Design review of a minibinder against a HEPN domain-containing protein

The binder covered a long surface of the target, a HEPN domain-containing protein, where helices meet loops and aromatic side chains alternate with charged and polar ones. The 94-residue minibinder laid its second helix along this surface, with its first helix and N-terminal loop alongside.

Target sequence: MKKNREEALRWLDQAEYDLESAKRNYENEIYAYACFMCEQSAQKTLKAYLYFKGERYIWEHSIQKLVEKCKNYDEEITKFLTTGAILDKYYLTTRYPDAIAPPAVPYQSFTRKEAEEAIHLTSELFLFVKNKIIV

Starting binder sequence: QPPSFEALMKFLKELQKAIKKYSKSDDPDRDLQLASLKNELEEFKSALRIYGEDIEEQDDDGDTEEALEEYAILIAEYNEILAALREAMRALRQ

Computed backbone of the complex, before any changes:
């Protein structure tokens, strides 16, 4: 119980750091990094929620699938399924694809609009989960 | 179900291979790849904490001593990989 909360808070802190990093990259017009950091923040946010609920050994990296797992505890979270589908496009899979072929250059010309949307969606998800853990 | 010692060691070896690959790479997205590997290593650190907690919940018998020895090996390997990752990421700033 106490260790579940401690693990959840660690992940939530990391998620917040990544979200703030996304905002800084956006302000510096580094949109690919902003989108990547949003994906990482959202993933960590959902893992924080699952650890808070007592889940162990969470290996899932899809935000959409993580939302599906969280749905078992809180059906309201399903409003973020579309968020998951959008942010999953920014996930780098360095070890699970074939290790012979490295990824192309950082996701070619990500736009300001994409980064803005990613930050907005991630911020909404983060605040939703934070309010469930901190309340 | 907790993962086995062998599964956790395999995971670390795969991480180590990926870190070595990208620490010497001149790919344009090298820094994003290393950041992604850092996140996977943080994920593994959480698994290690939970693995240690699961050992502590066992009764004190001979099986616990072997599990603690394996846990120490995992910790040592994790720390070596973490050091290698930190060195690779420091070189990015050069």
């Amino acid at each position: 119980m106490k260790k579940n909360r401690e693990e959840a808070l660690r992940w939530l802190d990391q998620a917040e750091y990544d979200l703030e990093s996304a905002k800084r990259n956006y302000e510096n017009e580094i949109y690919a990094y902003a989108c990547f950091m949003c994906e990482q923040s959202a993933q960590k946010t959902l893992k924080a929620y699952l650890y808070f609920k007592g889940e162990r050994y969470i290996w899932e990296h899809s935000i959409q699938k993580l939302v599906e797992k969280c749905k078992n505890y809180d059906e309201e979270i399903t409003k973020f399924l579309t968020t998951g589908a959008i942010l999953d496009k920014y996930y780098l899979t360095t070890r699970y694809p074939d290790a012979i072929a490295p990824p192309a250059v950082p996701y070619q010309s990500f736009t300001r609009k994409e980064a803005e949307e990613a930050i907005h969606l991630t911020s909404e998800l983060f605040l939703f989960v934070k309010n469930k853990i901190i309340v | 179900q907790p993962p086995s010692f062998e599964a956790l060691m395999k995971f670390l070896k795969e991480l180590q291979k990926a870190i070595k690959k990208y620490s010497k790479s001149d790919d344009p997205d090298r820094d994003l790849q290393l950041a992604s590997l850092k996140n996977e290593l943080e994920e593994f650190k959480s698994a290690l904490r939970i693995y240690g907690e699961d050992i502590e919940e066992q009764d004190d018998d001979g099986d616990t001593e072997e599990a603690l020895e394996e846990y120490a090996i995992l910790i040592a390997e994790y720390n070596e990989i973490l050091a290698a990752l930190r060195e690779a990421m420091r070189a990015l700033r050069q």

All structures and outcomes here were computed, and none was confirmed by experiment. Each design was made from, and compared with, the best one so far, called the template.

In the starting binder, tryptophan in place of Tyr22 sharply reduced predicted binding. This first-helix tyrosine had no stable contact with the target, yet the variant could not be placed reliably. The contacts did not explain the loss.

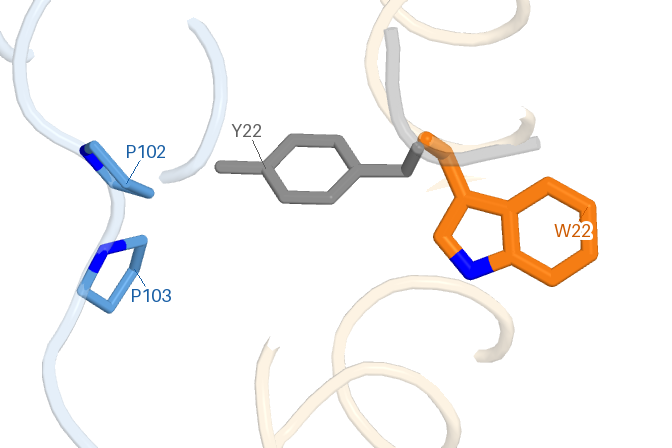
Tryptophan (orange) in place of binder Tyr22 (gray), laid onto the template's pose, with target Pro102 and Pro103 (blue). Dashes in these pictures mark polar contacts in a single prediction; the description keeps to bonds found in a majority of the models.

Methionine in place of Leu32 together with glutamine in place of Ser36 was predicted to strengthen binding. Both sat on the second helix. Methionine stayed against target Tyr33 and Phe36 but left Leu92. Glutamine kept serine's contacts with target Phe36 and Leu92, including a hydrogen bond to the Leu92 backbone, and also reached Tyr91. Its extra length may have filled this aromatic patch better, though neither substitution was tested alone. This design became the template.

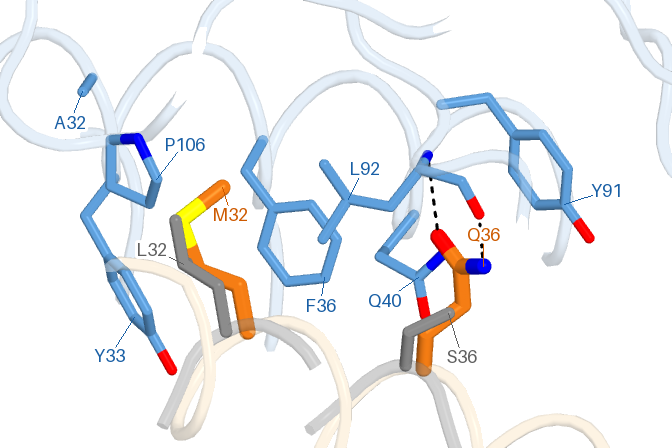
Methionine and glutamine in place of binder Leu32 and Ser36, with target Tyr33, Phe36, Tyr91 and Leu92.

Introduced into the second helix, serine in place of Asp31 and phenylalanine in place of Glu43 compromised the computed affinity. Serine hydrogen-bonded to target Tyr33, which aspartate had only grazed. Phenylalanine found packing partners but gave up glutamate's salt bridge to target Lys47 and hydrogen bond to His61, plausibly the costlier change.

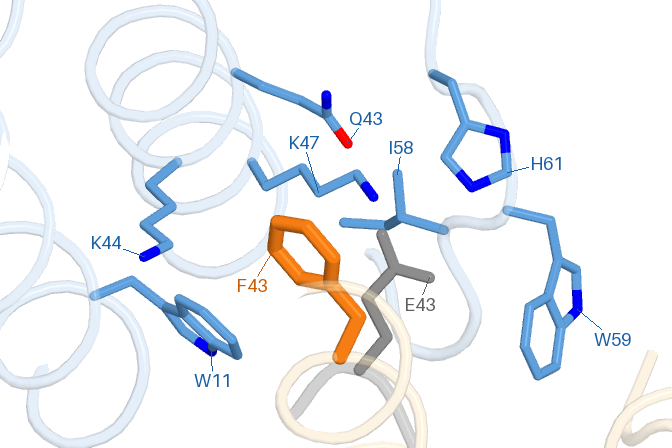
Phenylalanine in place of binder Glu43, with target Trp11, Lys47, Trp59 and His61.

Relative to the template, tyrosine in place of Pro28 seemed to strongly disfavor the modelled complex. The proline had rested against target Tyr107, and the variant had no dependable binding position. Proline's rigidity may have shaped the loop leading into the second helix.

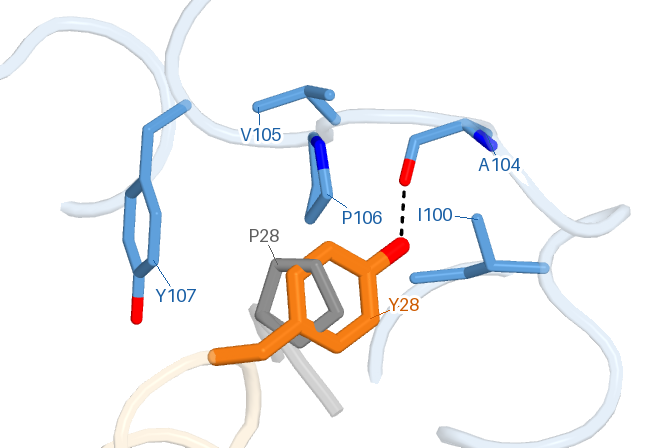
Tyrosine in place of binder Pro28, with target Val105, Pro106 and Tyr107.

Valine in place of Pro2 with proline in place of Glu43 left a large predicted advantage to the template. Binder Pro2 had touched target Tyr57, while Glu43 had engaged target Trp11, Lys47, Trp59 and His61. No convincing complex emerged. Proline in mid-helix, removing both a charge and a backbone hydrogen bond, was the likelier cause, but it was not isolated.

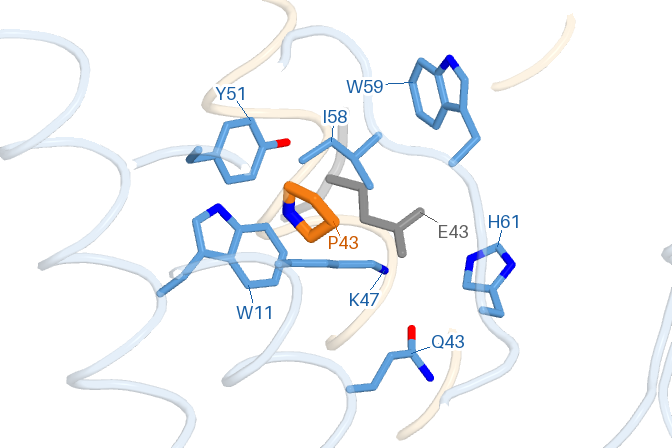
Proline in place of binder Glu43, laid onto the template's pose, with target Lys47, Trp59 and His61.

In this binder, proline in place of Ala35 and glycine in place of Ala47 greatly reduced expected binding. Ala35 had lain against target Phe36, and Ala47 against target Tyr57 and Trp59. The variant's placement was uncertain. Both replacements form helices poorly, so either could have unsettled the second helix.

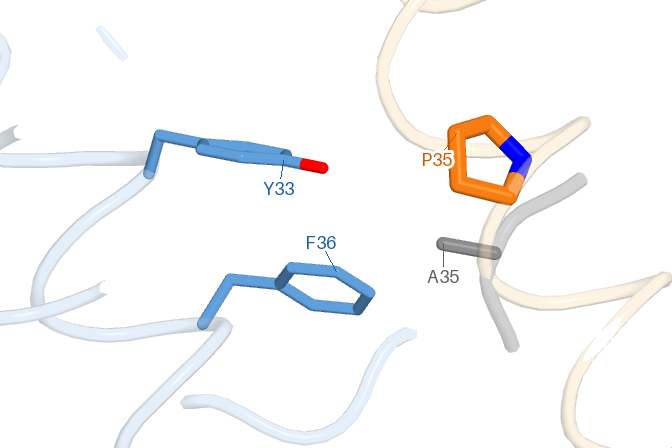
Proline in place of binder Ala35, with target Tyr33 and Phe36.

Serine in place of Asp29 with lysine in place of Glu40 was expected to weaken binding severely. On the second helix, Asp29 had merely brushed target Leu92, whereas Glu40 had made a salt bridge to target Arg95 and a hydrogen bond to Tyr96. Losing those may have mattered, but the variant gave no trustworthy structure to check.

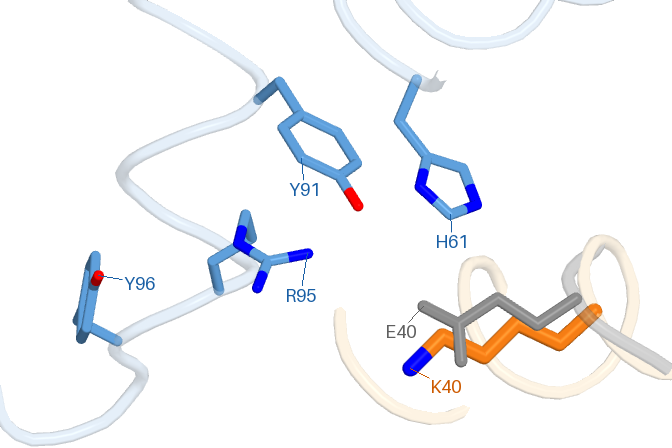
Lysine in place of binder Glu40, with target His61, Tyr91, Arg95 and Tyr96.

Introduced alone, glycine in place of Phe44 gave a much poorer predicted affinity. The ring had made only glancing contact with target Trp59, yet without it the binder had no clear docking position. It may have supported the binder's fold, or glycine may have loosened the second helix.

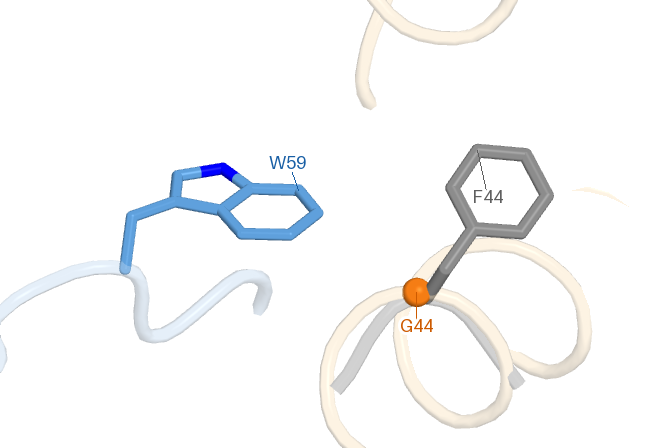
Glycine in place of binder Phe44, laid onto the template's pose, with target Trp59.

Compared with the template, aspartate in place of Ser46 seemed to disfavor the computed complex. This second-helix serine had hydrogen-bonded to target Glu7 and Trp11. Aspartate kept the Trp11 bond and paired with target Arg10, but put a negative charge beside Glu7. Repulsion probably outweighed the new salt bridge.

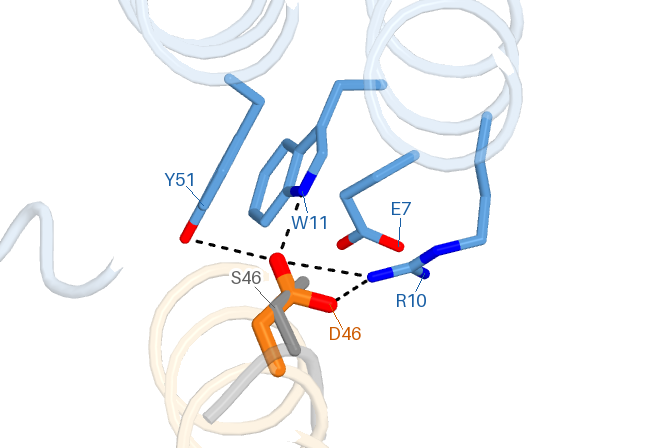
Aspartate in place of binder Ser46, with target Glu7, Arg10 and Trp11.

With glutamate in place of Gln33, the predicted advantage went to the template. Early in the second helix, glutamate kept glutamine's contact with target Leu92 and added a hydrogen bond to Thr94. Elsewhere, binder Glu42, Lys45 and Ser46 approached target Arg10, mixing attraction with repulsion. No clear cause stood out.

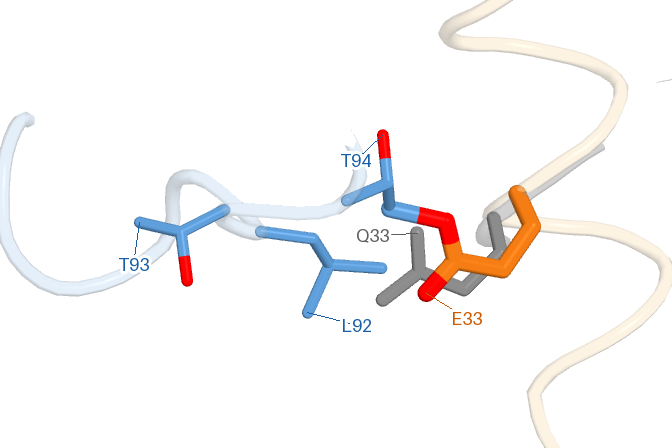
Glutamate in place of binder Gln33, with target Leu92, Thr93 and Thr94.

In this binder, arginine in place of Glu40 boosted predicted binding. It gave up the salt bridge to target Arg95 and the hydrogen bond to Tyr96, but stayed against that ring and hydrogen-bonded to target His61 and Tyr91. Its long reach and multiple hydrogen-bond donors apparently made up for lying near the positive target Lys47. This design became the template.

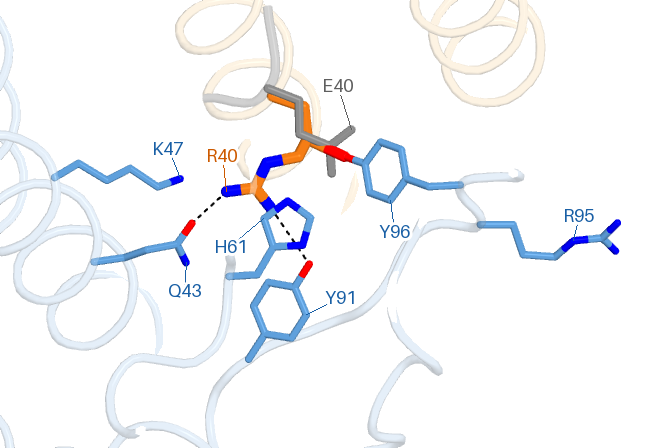
Arginine in place of binder Glu40, with target Lys47, His61, Tyr91, Arg95 and Tyr96.

Arginine in place of Phe11 with aspartate in place of Glu53 was predicted to weaken binding greatly. Phe11, on the first helix, had nestled against target Trp59 and Tyr96, and Glu53, on the second, had paired with target Arg56. The variant could not be docked with confidence, perhaps because a charge had entered an aromatic cluster.

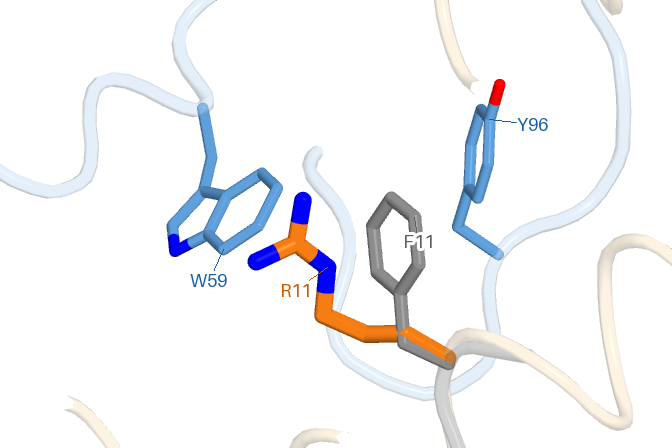
Arginine in place of binder Phe11, laid onto the template's pose, with target Trp59 and Tyr96.

Introduced at opposite ends of the second helix, phenylalanine in place of Asp29 and aspartate in place of Glu53 lowered the modelled affinity. Phenylalanine kept the contact with target Tyr107 and added Leu92, but binder Pro28 and Met32 lost touch with Tyr107. The shorter acid at position 53 paired with target Lys3 instead of Arg56. Either exchange could have been responsible.

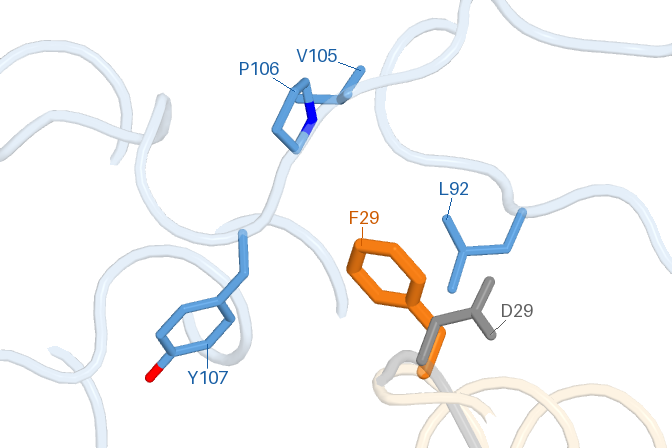
Phenylalanine in place of binder Asp29, with target Leu92 and Tyr107.

Relative to the template, lysine in place of Arg40 with serine in place of Ala47 seemed to heavily disfavor the predicted complex. Lysine only skimmed target Tyr91 and made neither of arginine's hydrogen bonds, suggesting that positive charge alone was insufficient. Serine kept target Trp59 but lost Tyr57, so it may have shared the blame.

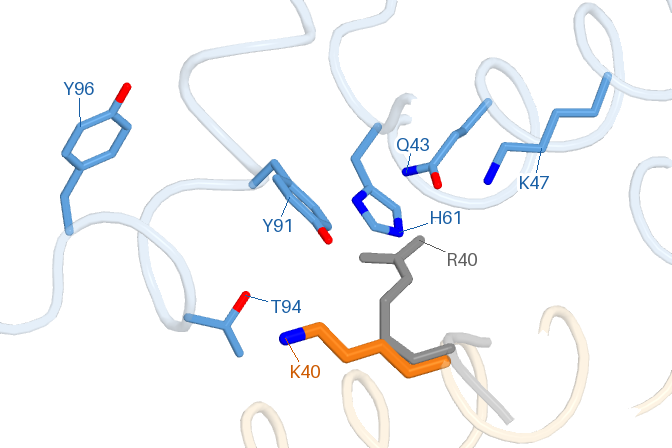
Lysine in place of binder Arg40, with target His61, Tyr91 and Tyr96.

Phenylalanine in place of both Pro3 and Ile50 left the template far ahead in computed binding. Pro3, in the N-terminal loop, had leaned on target Tyr57, and Ile50, in the second helix, on target Arg56 and Tyr57. The complex was poorly defined. Two new rings may have crowded that site, or the loop may have needed its proline.

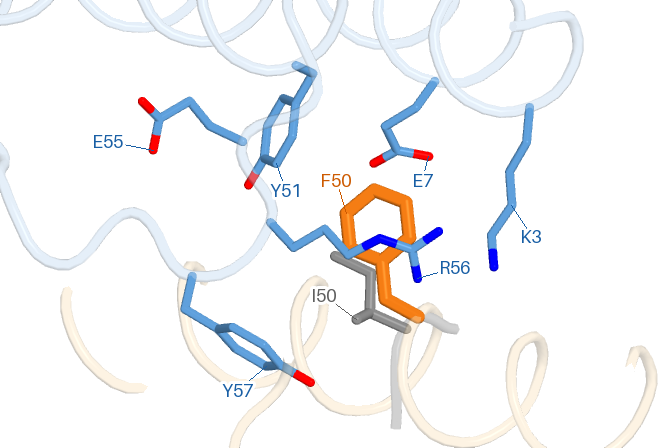
Phenylalanine in place of binder Ile50, with target Glu7, Tyr51, Arg56 and Tyr57.

In this binder, aspartate in place of Glu43 with phenylalanine in place of Ile50 boosted expected binding. Aspartate left target Trp11 but retained the Lys47 salt bridge and Trp59 contact. Phenylalanine kept isoleucine's partners, reached target Glu7 and Tyr51, and hydrogen-bonded to Tyr57 through its own backbone. Binder Arg40 also gained a bond to the target Trp59 backbone. The credit could not be divided, but Phe50 was evidently acceptable here, with Pro3 intact. This design became the template.

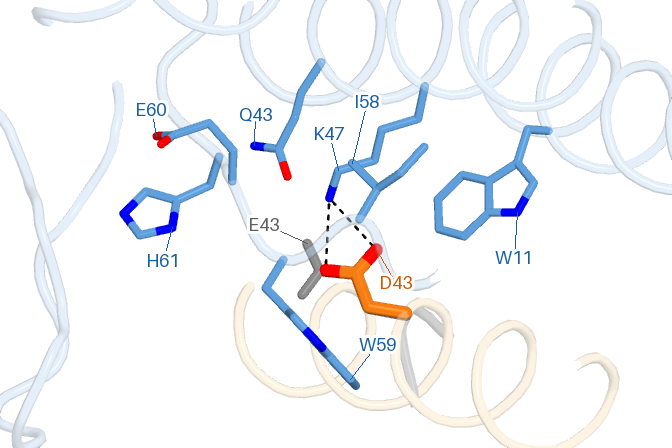
Aspartate in place of binder Glu43, with target Trp11, Lys47 and Trp59.

Phenylalanine in place of Gln33 with glutamate in place of Gln36 was predicted to weaken binding. Phenylalanine traded a hydrogen bond to the target Thr93 backbone for contact with Pro103. Glutamate bonded to target Gln40 and Tyr91, but lost Phe36 and Leu92 and lay near the acidic target Glu39. Neither replacement could donate a side-chain hydrogen bond to the target backbone as glutamine could, which may explain the loss.

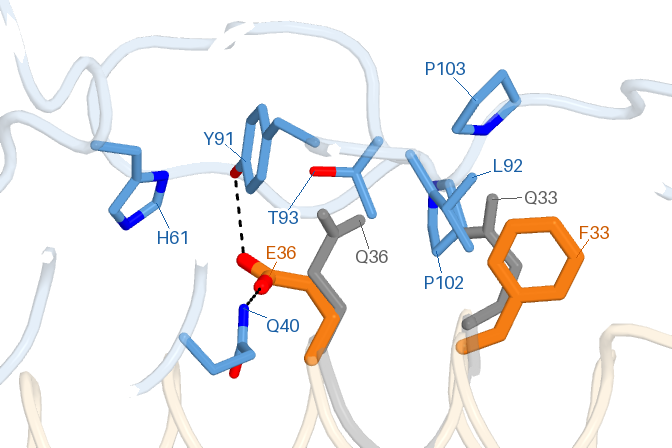
Phenylalanine and glutamate in place of binder Gln33 and Gln36, with target Gln40, Tyr91, Leu92, Thr93 and Pro103.

Introduced by itself, arginine in place of Phe11 badly compromised the predicted affinity. It touched target Trp59 as phenylalanine had, but binder Asp29 and Met32 lost target Leu92, binder Leu37 lost target Tyr96, and binder Arg40 came near target Arg95. These scattered changes suggested that the ring helped seat both helices.

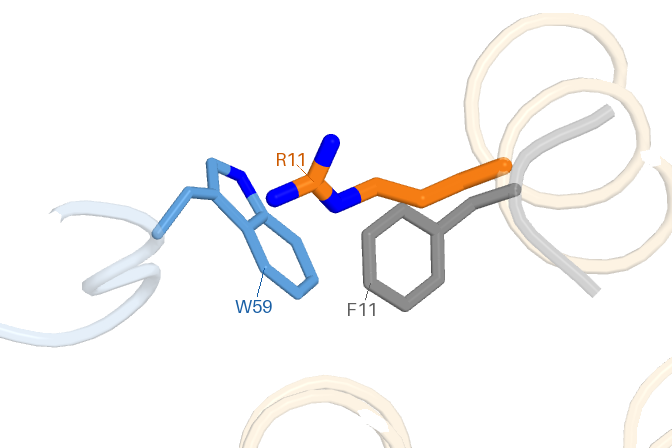
Arginine in place of binder Phe11, with target Trp59.

The best design carried Met32, Gln36, Arg40, Asp43 and Phe50. It was predicted to bind far better than the starting binder, with a confidently modelled interface.

Final binder sequence: QPPSFEALMKFLKELQKAIKKYSKSDDPDRDMQLAQLKNRLEDFKSALRFYGEDIEEQDDDGDTEEALEEYAILIAEYNEILAALREAMRALRQ

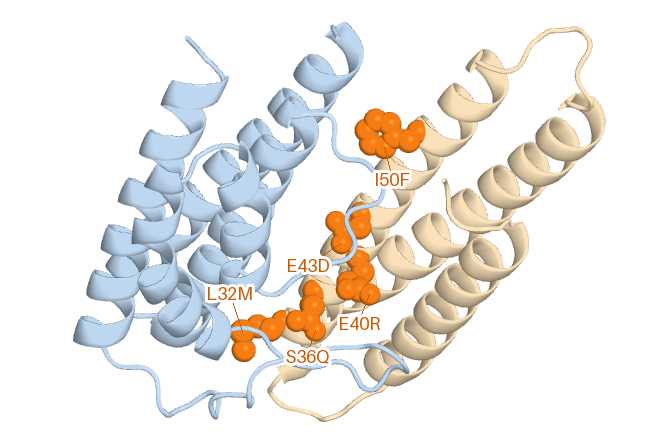
The final complex, with the target pale blue, the binder pale orange and side chains that differ from the start as orange spheres.

Overall, the predictions favored an unbroken second helix with hydrophobic contacts toward both ends: Met32 and Ala35 at the patch around target Phe36, and Ala47 and Phe50 at target Tyr57. Between them, they favored glutamines at binder positions 33 and 36 bonding to target backbone, arginine at 40, an acid at 43 facing target Lys47, and a small neutral hydrogen-bonding residue at 46 beside target Glu7. Binder Glu53 and Asp54 paired with target Arg56, aromatic Phe11 and Phe44 met target Trp59, and Pro2 and Pro3 covered target Tyr57.

The predictions argued against acids at binder positions 33 and 46, arginine at 11, and proline or glycine within the second helix. Lysine at 40 and glutamate at 36 also fared poorly, though only in paired substitutions. They favored keeping binder Tyr22, Pro28 and Phe44, where a single substitution was very costly despite little or no contact with the target.